# Side-chain requirements of a nanobody interface with an Lrp/AsnC regulator

An aspartate stands out among the largely hydrophobic and neutral residues where a helix meets a strand in the target, an Lrp/AsnC family transcriptional regulator from *Rothia*. Variants of a nanobody (VHH) were compared at this site. All structures and binding outcomes were computed, and none was measured.

Target sequence: MPHLTSAENQLLTALRKNARATVSSLATQLGVTRATITHMMSRLESRGIILGYTVRVSDEEINKSMRAVAMLEVDNHATRYAVQQLRLMPEVEEIHTTNGVWDLVAHIRCSSLSDFDAVLQKIAAVKGISNSQTSILLTQVGP

Starting nanobody: EVQLVESGGGLVQAGGSLRLSCVASGITIRNDLLAWYRQPPGNERDWVATIFLDRAEYADSVKGRFTVSRDNAKNTLYLQMNSLEPEDTATYYCWDPSRLIWGQGTLVTVSS

Modelled complex:
């Protein structure tokens, strides 16, 4: 991240490890005052460097949903249209452009096998999508 | 080249049974999500069954009569169809939604 001080990077690293770290513990860890930590956090938030805070929740405990990653090949000049159509699908959580033989990576979440098959058929029907390979995420093997 | 090839269709009397096969080549279908669809004459394709790992889901019209299964060693998806009815008459297709691949279909005709 260009334009971040060493202290700002250290604060971000500490928050990535524990977003619930107290201002006091951060101040001790970084060797600064609590006021300095509070000001740094506020500034990183106002600059849009810290976009927000969230929780990770186990799929087995909350949703029992299926997640998948779809690699999509898109015809020349069709990427904008394809992305627009994919964003209309609530099952599609994220879309990235990528390099190589695939043009888009889409993250999909569904609650049943038939819903998952249905969303993949909707993706296949999008004009300009010429090829796909989707991998269902099975067991989480690490945090 | 990746292909799905169905076989096992034919003419059968109402109340009879058939087992359809879908052999995959160019890919290994171990642990894949795979499905059966059917297209009755003059109609659109209808979902029949989907299998993923050891889970299977069925259309209401075939529950209790049809069973989807997979033999990973033979790289083959099966559809066991029992208690066949004239309404089951259709071309049956194997579908790999992960790769967007349809088979060519196999015709099942159920006579009364």
């Amino acid at each position: 991240m260009p334009h971040l001080t060493s202290a700002e990077n250290q604060l971000l690293t500490a928050l990535r490890k524990n977003a619930r770290a107290t201002v006091s513990s951060l101040a001790t860890q970084l060797g600064v005052t609590r006021a300095t930590i509070t000001h740094m956090m506020s500034r990183l938030e106002s600059r849009g460097i810290i976009l927000g805070y969230t929780v990770r929740v186990s799929d087995e405990e909350i949703n029992k949903s299926m997640r998948a990653v779809a690699m999509l090949e898109v015809d020349n000049h069709a990427t904008r249209y394809a992305v627009q159509q994919l964003r209309l699908m609530p099952e599609v959580e994220e879309i990235h452009t990528t390099n190589g033989v695939w043009d888009l990576v889409a993250h999909i979440r569904c609650s049943s096998l038939s819903d998952f098959d249905a969303v993949l058929q909707k993706i296949a029907a999008v004009k300009g999508i010429s090829n796909s390979q989707t991998s269902i995420l099975l067991t989480q093997v690490g945090p | 080249e990746v292909q799905l090839v169905e076989s096992g269709g034919g003419l059968v009397q109402a109340g009879g049974s058939l087992r359809l096969s879908c052999v995959a080549s160019g890919i290994t279908i171990r642990n894949d999500l795979l499905a059966w669809y059917r297209q009755p004459p003059g109609n659109e394709r209808d979902w029949v069954a989907t299998i993923f790992l050891d889970r299977a889901e069925y259309a209401d019209s075939v529950k209790g009569r049809f069973t989807v299964s997979r033999d990973n060693a033979k790289n083959t998806l099966y559809l066991q169809m029992n208690s066949l009815e004239p309404e089951d008459t259709a071309t049956y297709y194997c579908w790999d939604p992960s790769r967007l691949i349809w088979g060519q279909g196999t015709l099942v005709t159920v006579s009364s």

Numbering is sequential along each chain rather than by an antibody scheme. Residues belong to the binder unless identified as the target's. Each candidate was derived from and compared with the parent sequence, the best design up to that point.

## CDR3 between helix and strand

The first candidate, P97A, replaced a CDR3 proline that rested against target D117 and L120. Put simply, the mutation was predicted to make the nanobody stick more tightly, and it entered the parent sequence. A97 retained target L120, while L33 gained target L113 and D117. Removing the ring may have let neighbouring residues settle closer.

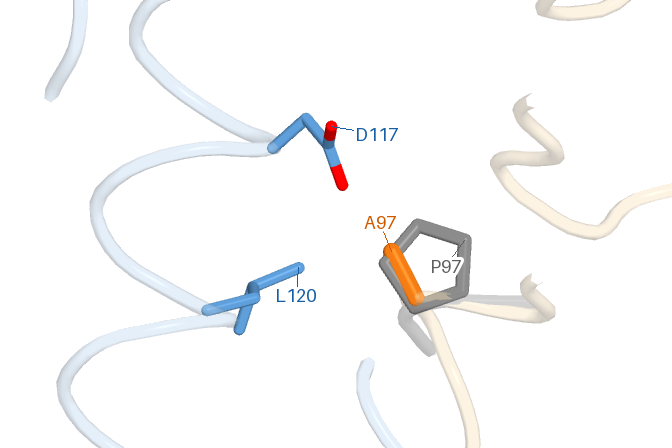
P97A beside target D117 and L120, with the old side chain gray, the new one orange and target residues blue. In every panel, a dashed line is a polar contact in that particular model; the description keeps to bonds found in a majority of the models.

S98N/R99Q altered a serine hydrogen-bonded to the backbone of target T134 and an arginine bonded to target Q133. The pair yielded a far looser predicted binder. N98 still bonded to target T134, but the backbone-to-backbone link disappeared and Q99 only grazed target Q133, suggesting poorer alignment with the strand.

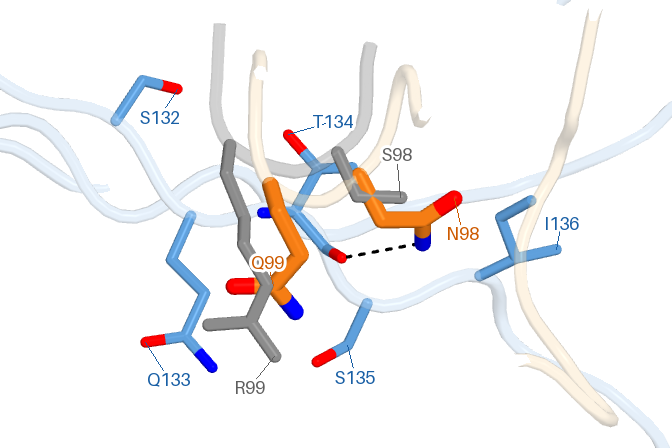
S98N/R99Q along target residues S132 to I136.

## CDR2 and the flanks of the helix

T50Y/R99K changed a CDR2 threonine touching target L113, together with the arginine bonded to target Q133. Modelled binding was enhanced, and both mutations were carried forward. Y50 spanned target L113, S114 and D117, hydrogen-bonding to the aspartate, while K99 both bonded to and lay against target Q133. Either mutation could have supplied the benefit.

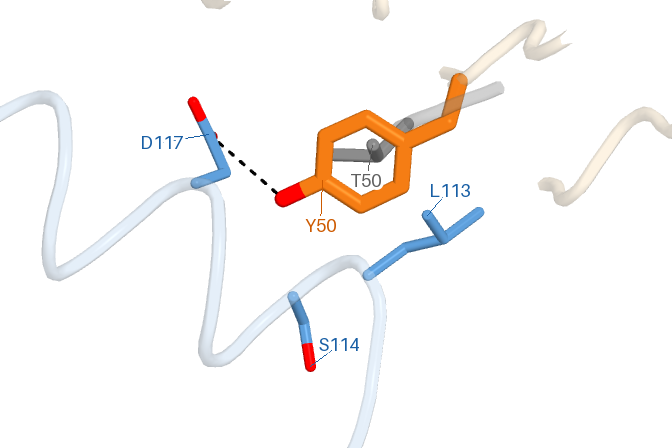
T50Y beside target L113, S114 and D117.

L100F enlarged a CDR3 leucine nestled among target L120, I123, A124 and S132. Predicted engagement was reduced relative to the parent sequence. F100 met only target Q121 and A124, and S98 and K99 lost hydrogen bonds to the strand. In this background, the ring apparently sat outside the leucine's niche and displaced the loop.

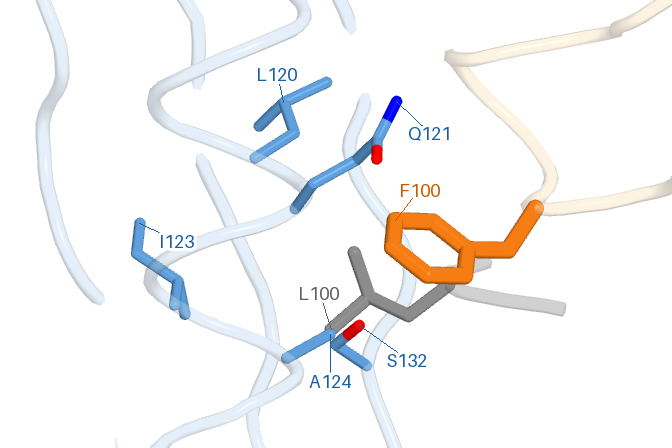
L100F among target L120, Q121, I123, A124 and S132.

## The strand edge

S98W/L100F replaced the same leucine along with the serine bonded to target T134. The calculations suggested much poorer binding. W98 lay against target L120 and I136 and F100 against target L120 and A124, but the bonds to target Q133 and T134 were gone. Added hydrophobic bulk seemed a poor substitute for strand pairing.

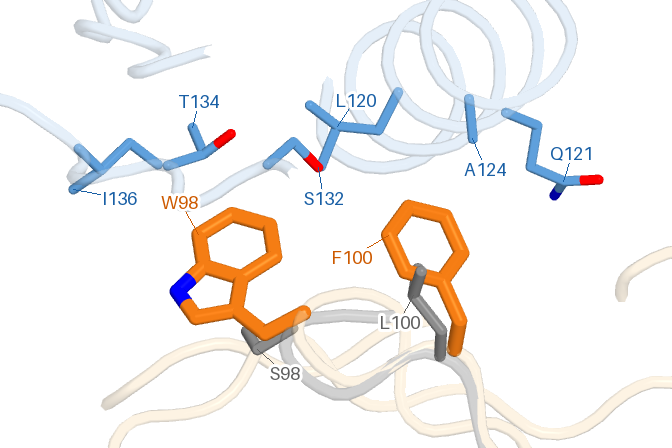
S98W/L100F near target L120, A124, T134 and I136, with the old binder laid onto the new pose.

S98T/K99R made conservative changes to the residues bonded to target T134 and Q133. The nanobody was expected to stick less tightly as a result. T98 merely brushed the target, and R99 found no stable partner. Since arginine had bonded to target Q133 earlier, threonine's branching was a plausible cause, though it was not tested alone.

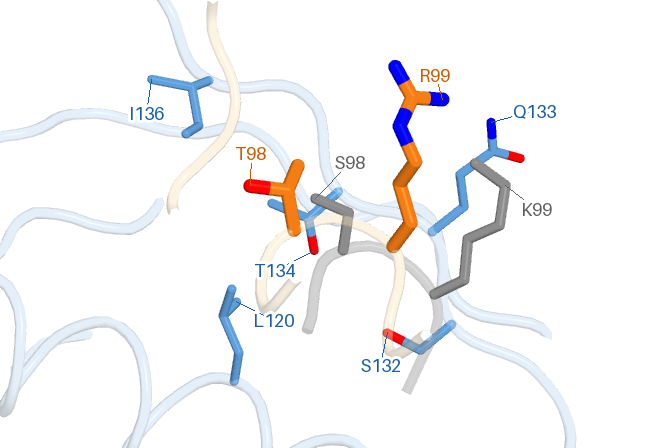
S98T/K99R beside target L120, S132, Q133, T134 and I136.

## The helix face and CDR1

Y50R/A97F exchanged the tyrosine bonded to target D117 and an alanine that now scarcely reached target D117 and L120. It yielded a predicted binder about equivalent to the parent sequence, which was retained. R50 formed a salt bridge with target D117, and F97 contacted target F116, D117 and L120. The mutations may each have been neutral or may have offset one another.

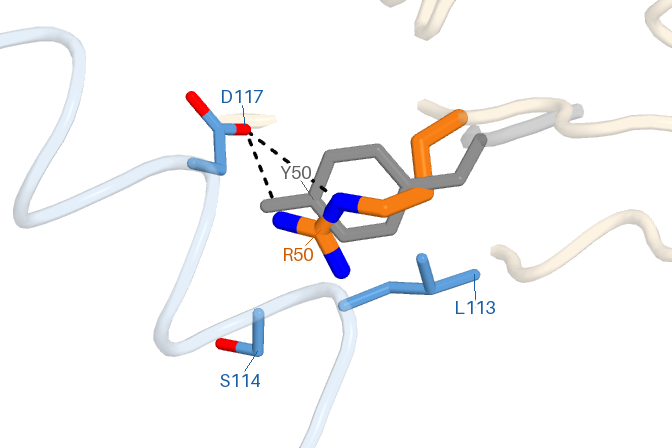
Y50R beside target L113, S114 and D117.

L33I/K99H altered a CDR1 leucine lying on target L113 and F116, and the lysine bonded to target Q133. Computed binding was greatly diminished. I33 kept both partners and added target I136, whereas H99 touched target Q133 without a hydrogen bond. That lost bond or isoleucine's different shape could have been responsible.

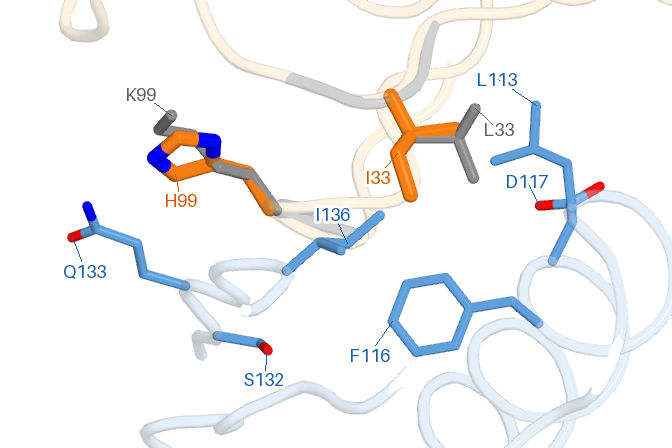
L33I/K99H near target L113, F116, Q133 and I136.

D32P/S98P placed prolines at an aspartate that grazed target Q133 and at the serine paired with target T134. Predicted engagement fell far below that of the parent sequence. P32 hardly reached the target; P98 preserved the backbone pairing but lost serine's additional hydrogen bond. The missing hydroxyl and the stiffening of both loops were possible causes.

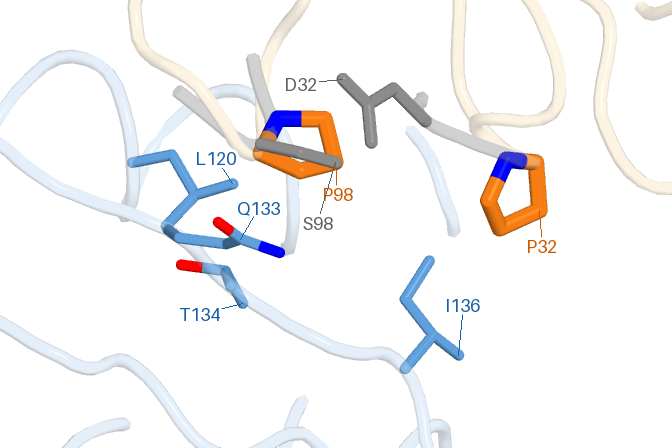
D32P/S98P near target L120, Q133, T134 and I136.

## The aspartate and its hydrophobic surroundings

Y50R/L100F changed the tyrosine bonded to target D117 and the leucine lodged between helix and strand. The calculations suggested better binding, and this candidate became the parent sequence. R50 made the salt bridge with target D117, while F100 kept all the leucine's partners and reached target L72 and I129. The backbone of S98 also gained a bond to target S132. Because L100F alone had been unfavourable, arginine may have positioned the nanobody so that the ring could enter this pocket.

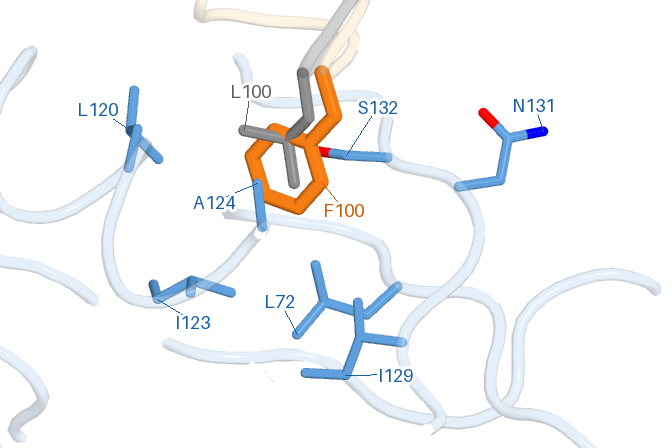
L100F among target L72, L120, I123, A124, I129 and S132.

A97K introduced a long, charged side chain where alanine touched target L120. The nanobody was predicted to stick far less tightly. It could not be placed reliably on the target, so no contacts explained the result, although confining a charge beside leucine would probably be costly.

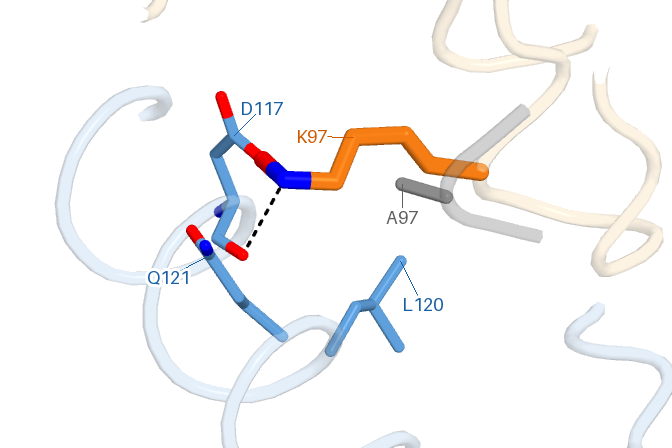
A97K near target D117, L120 and Q121.

L33H replaced the leucine now resting on target F116 and D117, and yielded a much looser modelled binder. H33 contacted target L113 and D117 but missed target F116, and A97 parted from target L120. The polar ring likely suited this hydrophobic patch poorly.

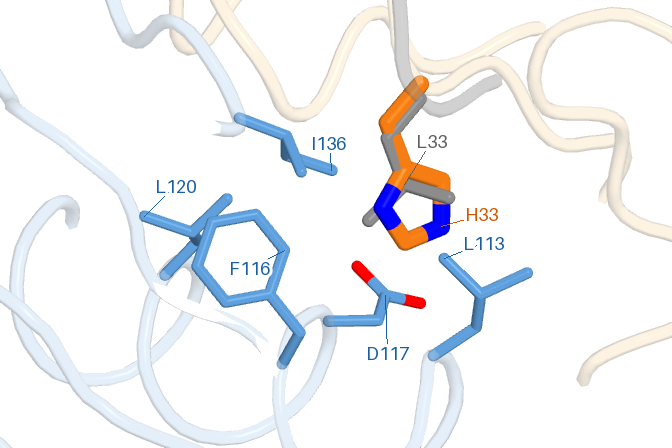
L33H among target L113, F116, D117, L120 and I136.

L33N/F100G removed that same leucine and the phenylalanine filling the pocket. Predicted binding was sharply diminished, and no reliable bound arrangement emerged. Stripping hydrophobic side chains from both sites presumably left too little to anchor the nanobody, but their shares could not be separated.

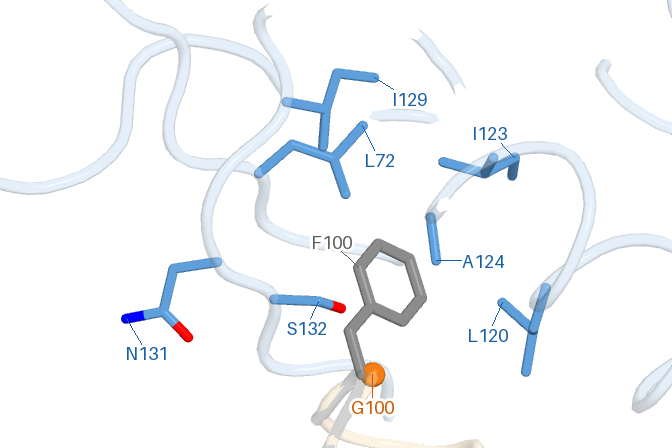
F100G near target L72, L120, I123, A124 and I129, with the variant laid onto the earlier design's pose.

A97M lengthened the side chain facing target L120. Computed engagement was reduced relative to the parent sequence. M97 touched target D117 and L120, but L33 lost target F116 and D117. Methionine may have crowded out the leucine, although the earlier A97F candidate suggested that bulk was sometimes tolerated.

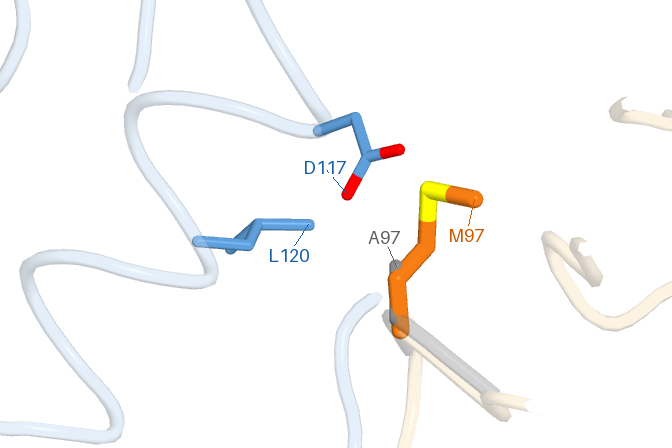
A97M beside target D117 and L120.

## CDR2 and the pocket

E57D/F100Y shortened a glutamate touching target L113 and added a hydroxyl to the ring in the pocket. The calculations suggested far poorer binding. D57 made no lasting contact, Y100 retained only target A124, and the bonds to target S132 and Q133 were lost. The pocket may have excluded the hydroxyl, with the shorter acid possibly adding to the cost.

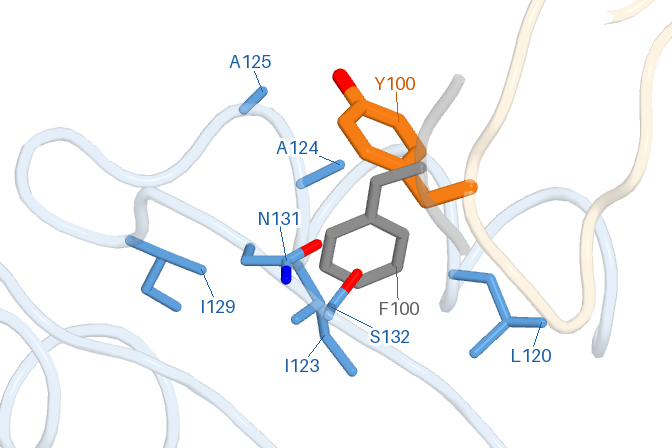
F100Y near target L120, I123, A124, I129 and S132.

F52L/F100H replaced the phenylalanine covering target L113, I136 and L138, and the one in the pocket. This candidate was expected to stick much less tightly. L52 kept the same partners; H100 hydrogen-bonded to target S132 but lost target L72, L120 and I129. Poorer pocket filling was a likely contributor, though F52L could not be excluded.

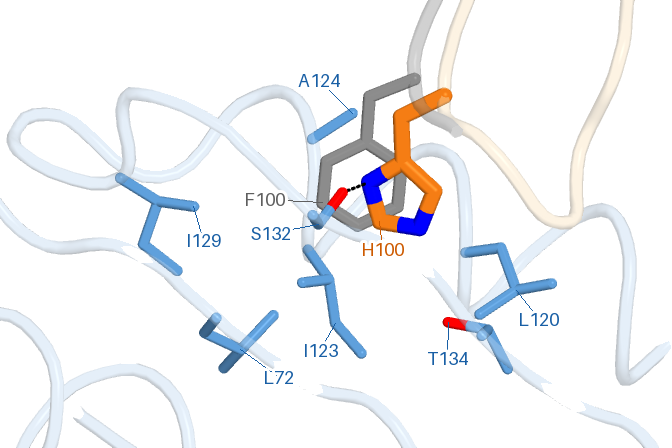
F100H among target L72, L120, I123, A124, I129 and S132.

R50Y/F100W exchanged the arginine paired with target D117 and enlarged the ring in the pocket. It yielded a far looser predicted binder. Y50 replaced the salt bridge with a hydrogen bond, W100 gained target N131 but lost target L120, and S98 lost its bond to target S132. Tryptophan may have been too large, or an aromatic ring here may have depended on R50.

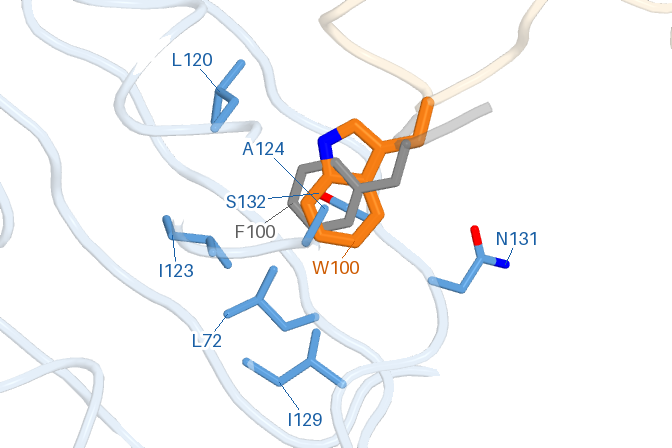
F100W among target L72, L120, I123, A124, I129, N131 and S132.

## The interface as a whole

The best design was the Y50R/L100F candidate, which differed from the start by T50R/P97A/R99K/L100F. It was predicted to bind far better than the starting nanobody, with a confidently modelled interface.

Final sequence: EVQLVESGGGLVQAGGSLRLSCVASGITIRNDLLAWYRQPPGNERDWVARIFLDRAEYADSVKGRFTVSRDNAKNTLYLQMNSLEPEDTATYYCWDASKFIWGQGTLVTVSS

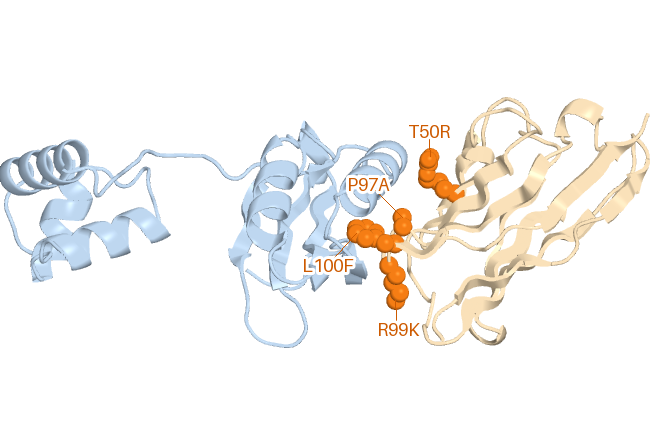
The final complex, with the target pale blue, the binder pale orange and side chains that differ from the start as orange spheres.

On the helix, the predictions favoured surrounding target D117 with a salt bridge from R50 and hydrogen bonds from Y37 and W95, although the latter two were never varied. They favoured phenylalanine at position 100, reaching target L72 and I129, but only in company with R50. Hydrophobic support came from L33 on target F116, F52 on target L113, I136 and L138, and a small alanine at position 97 on target L120. Along the strand, the preferred residues were serine at position 98, paired with target T134, and a long hydrogen-bond donor such as lysine at position 99 for target Q133.

The predictions argued against polar residues at position 33, and against lysine or methionine at position 97. They also disfavoured every candidate that replaced S98 or put glycine, histidine, tyrosine or tryptophan at position 100, though each of those carried a second mutation.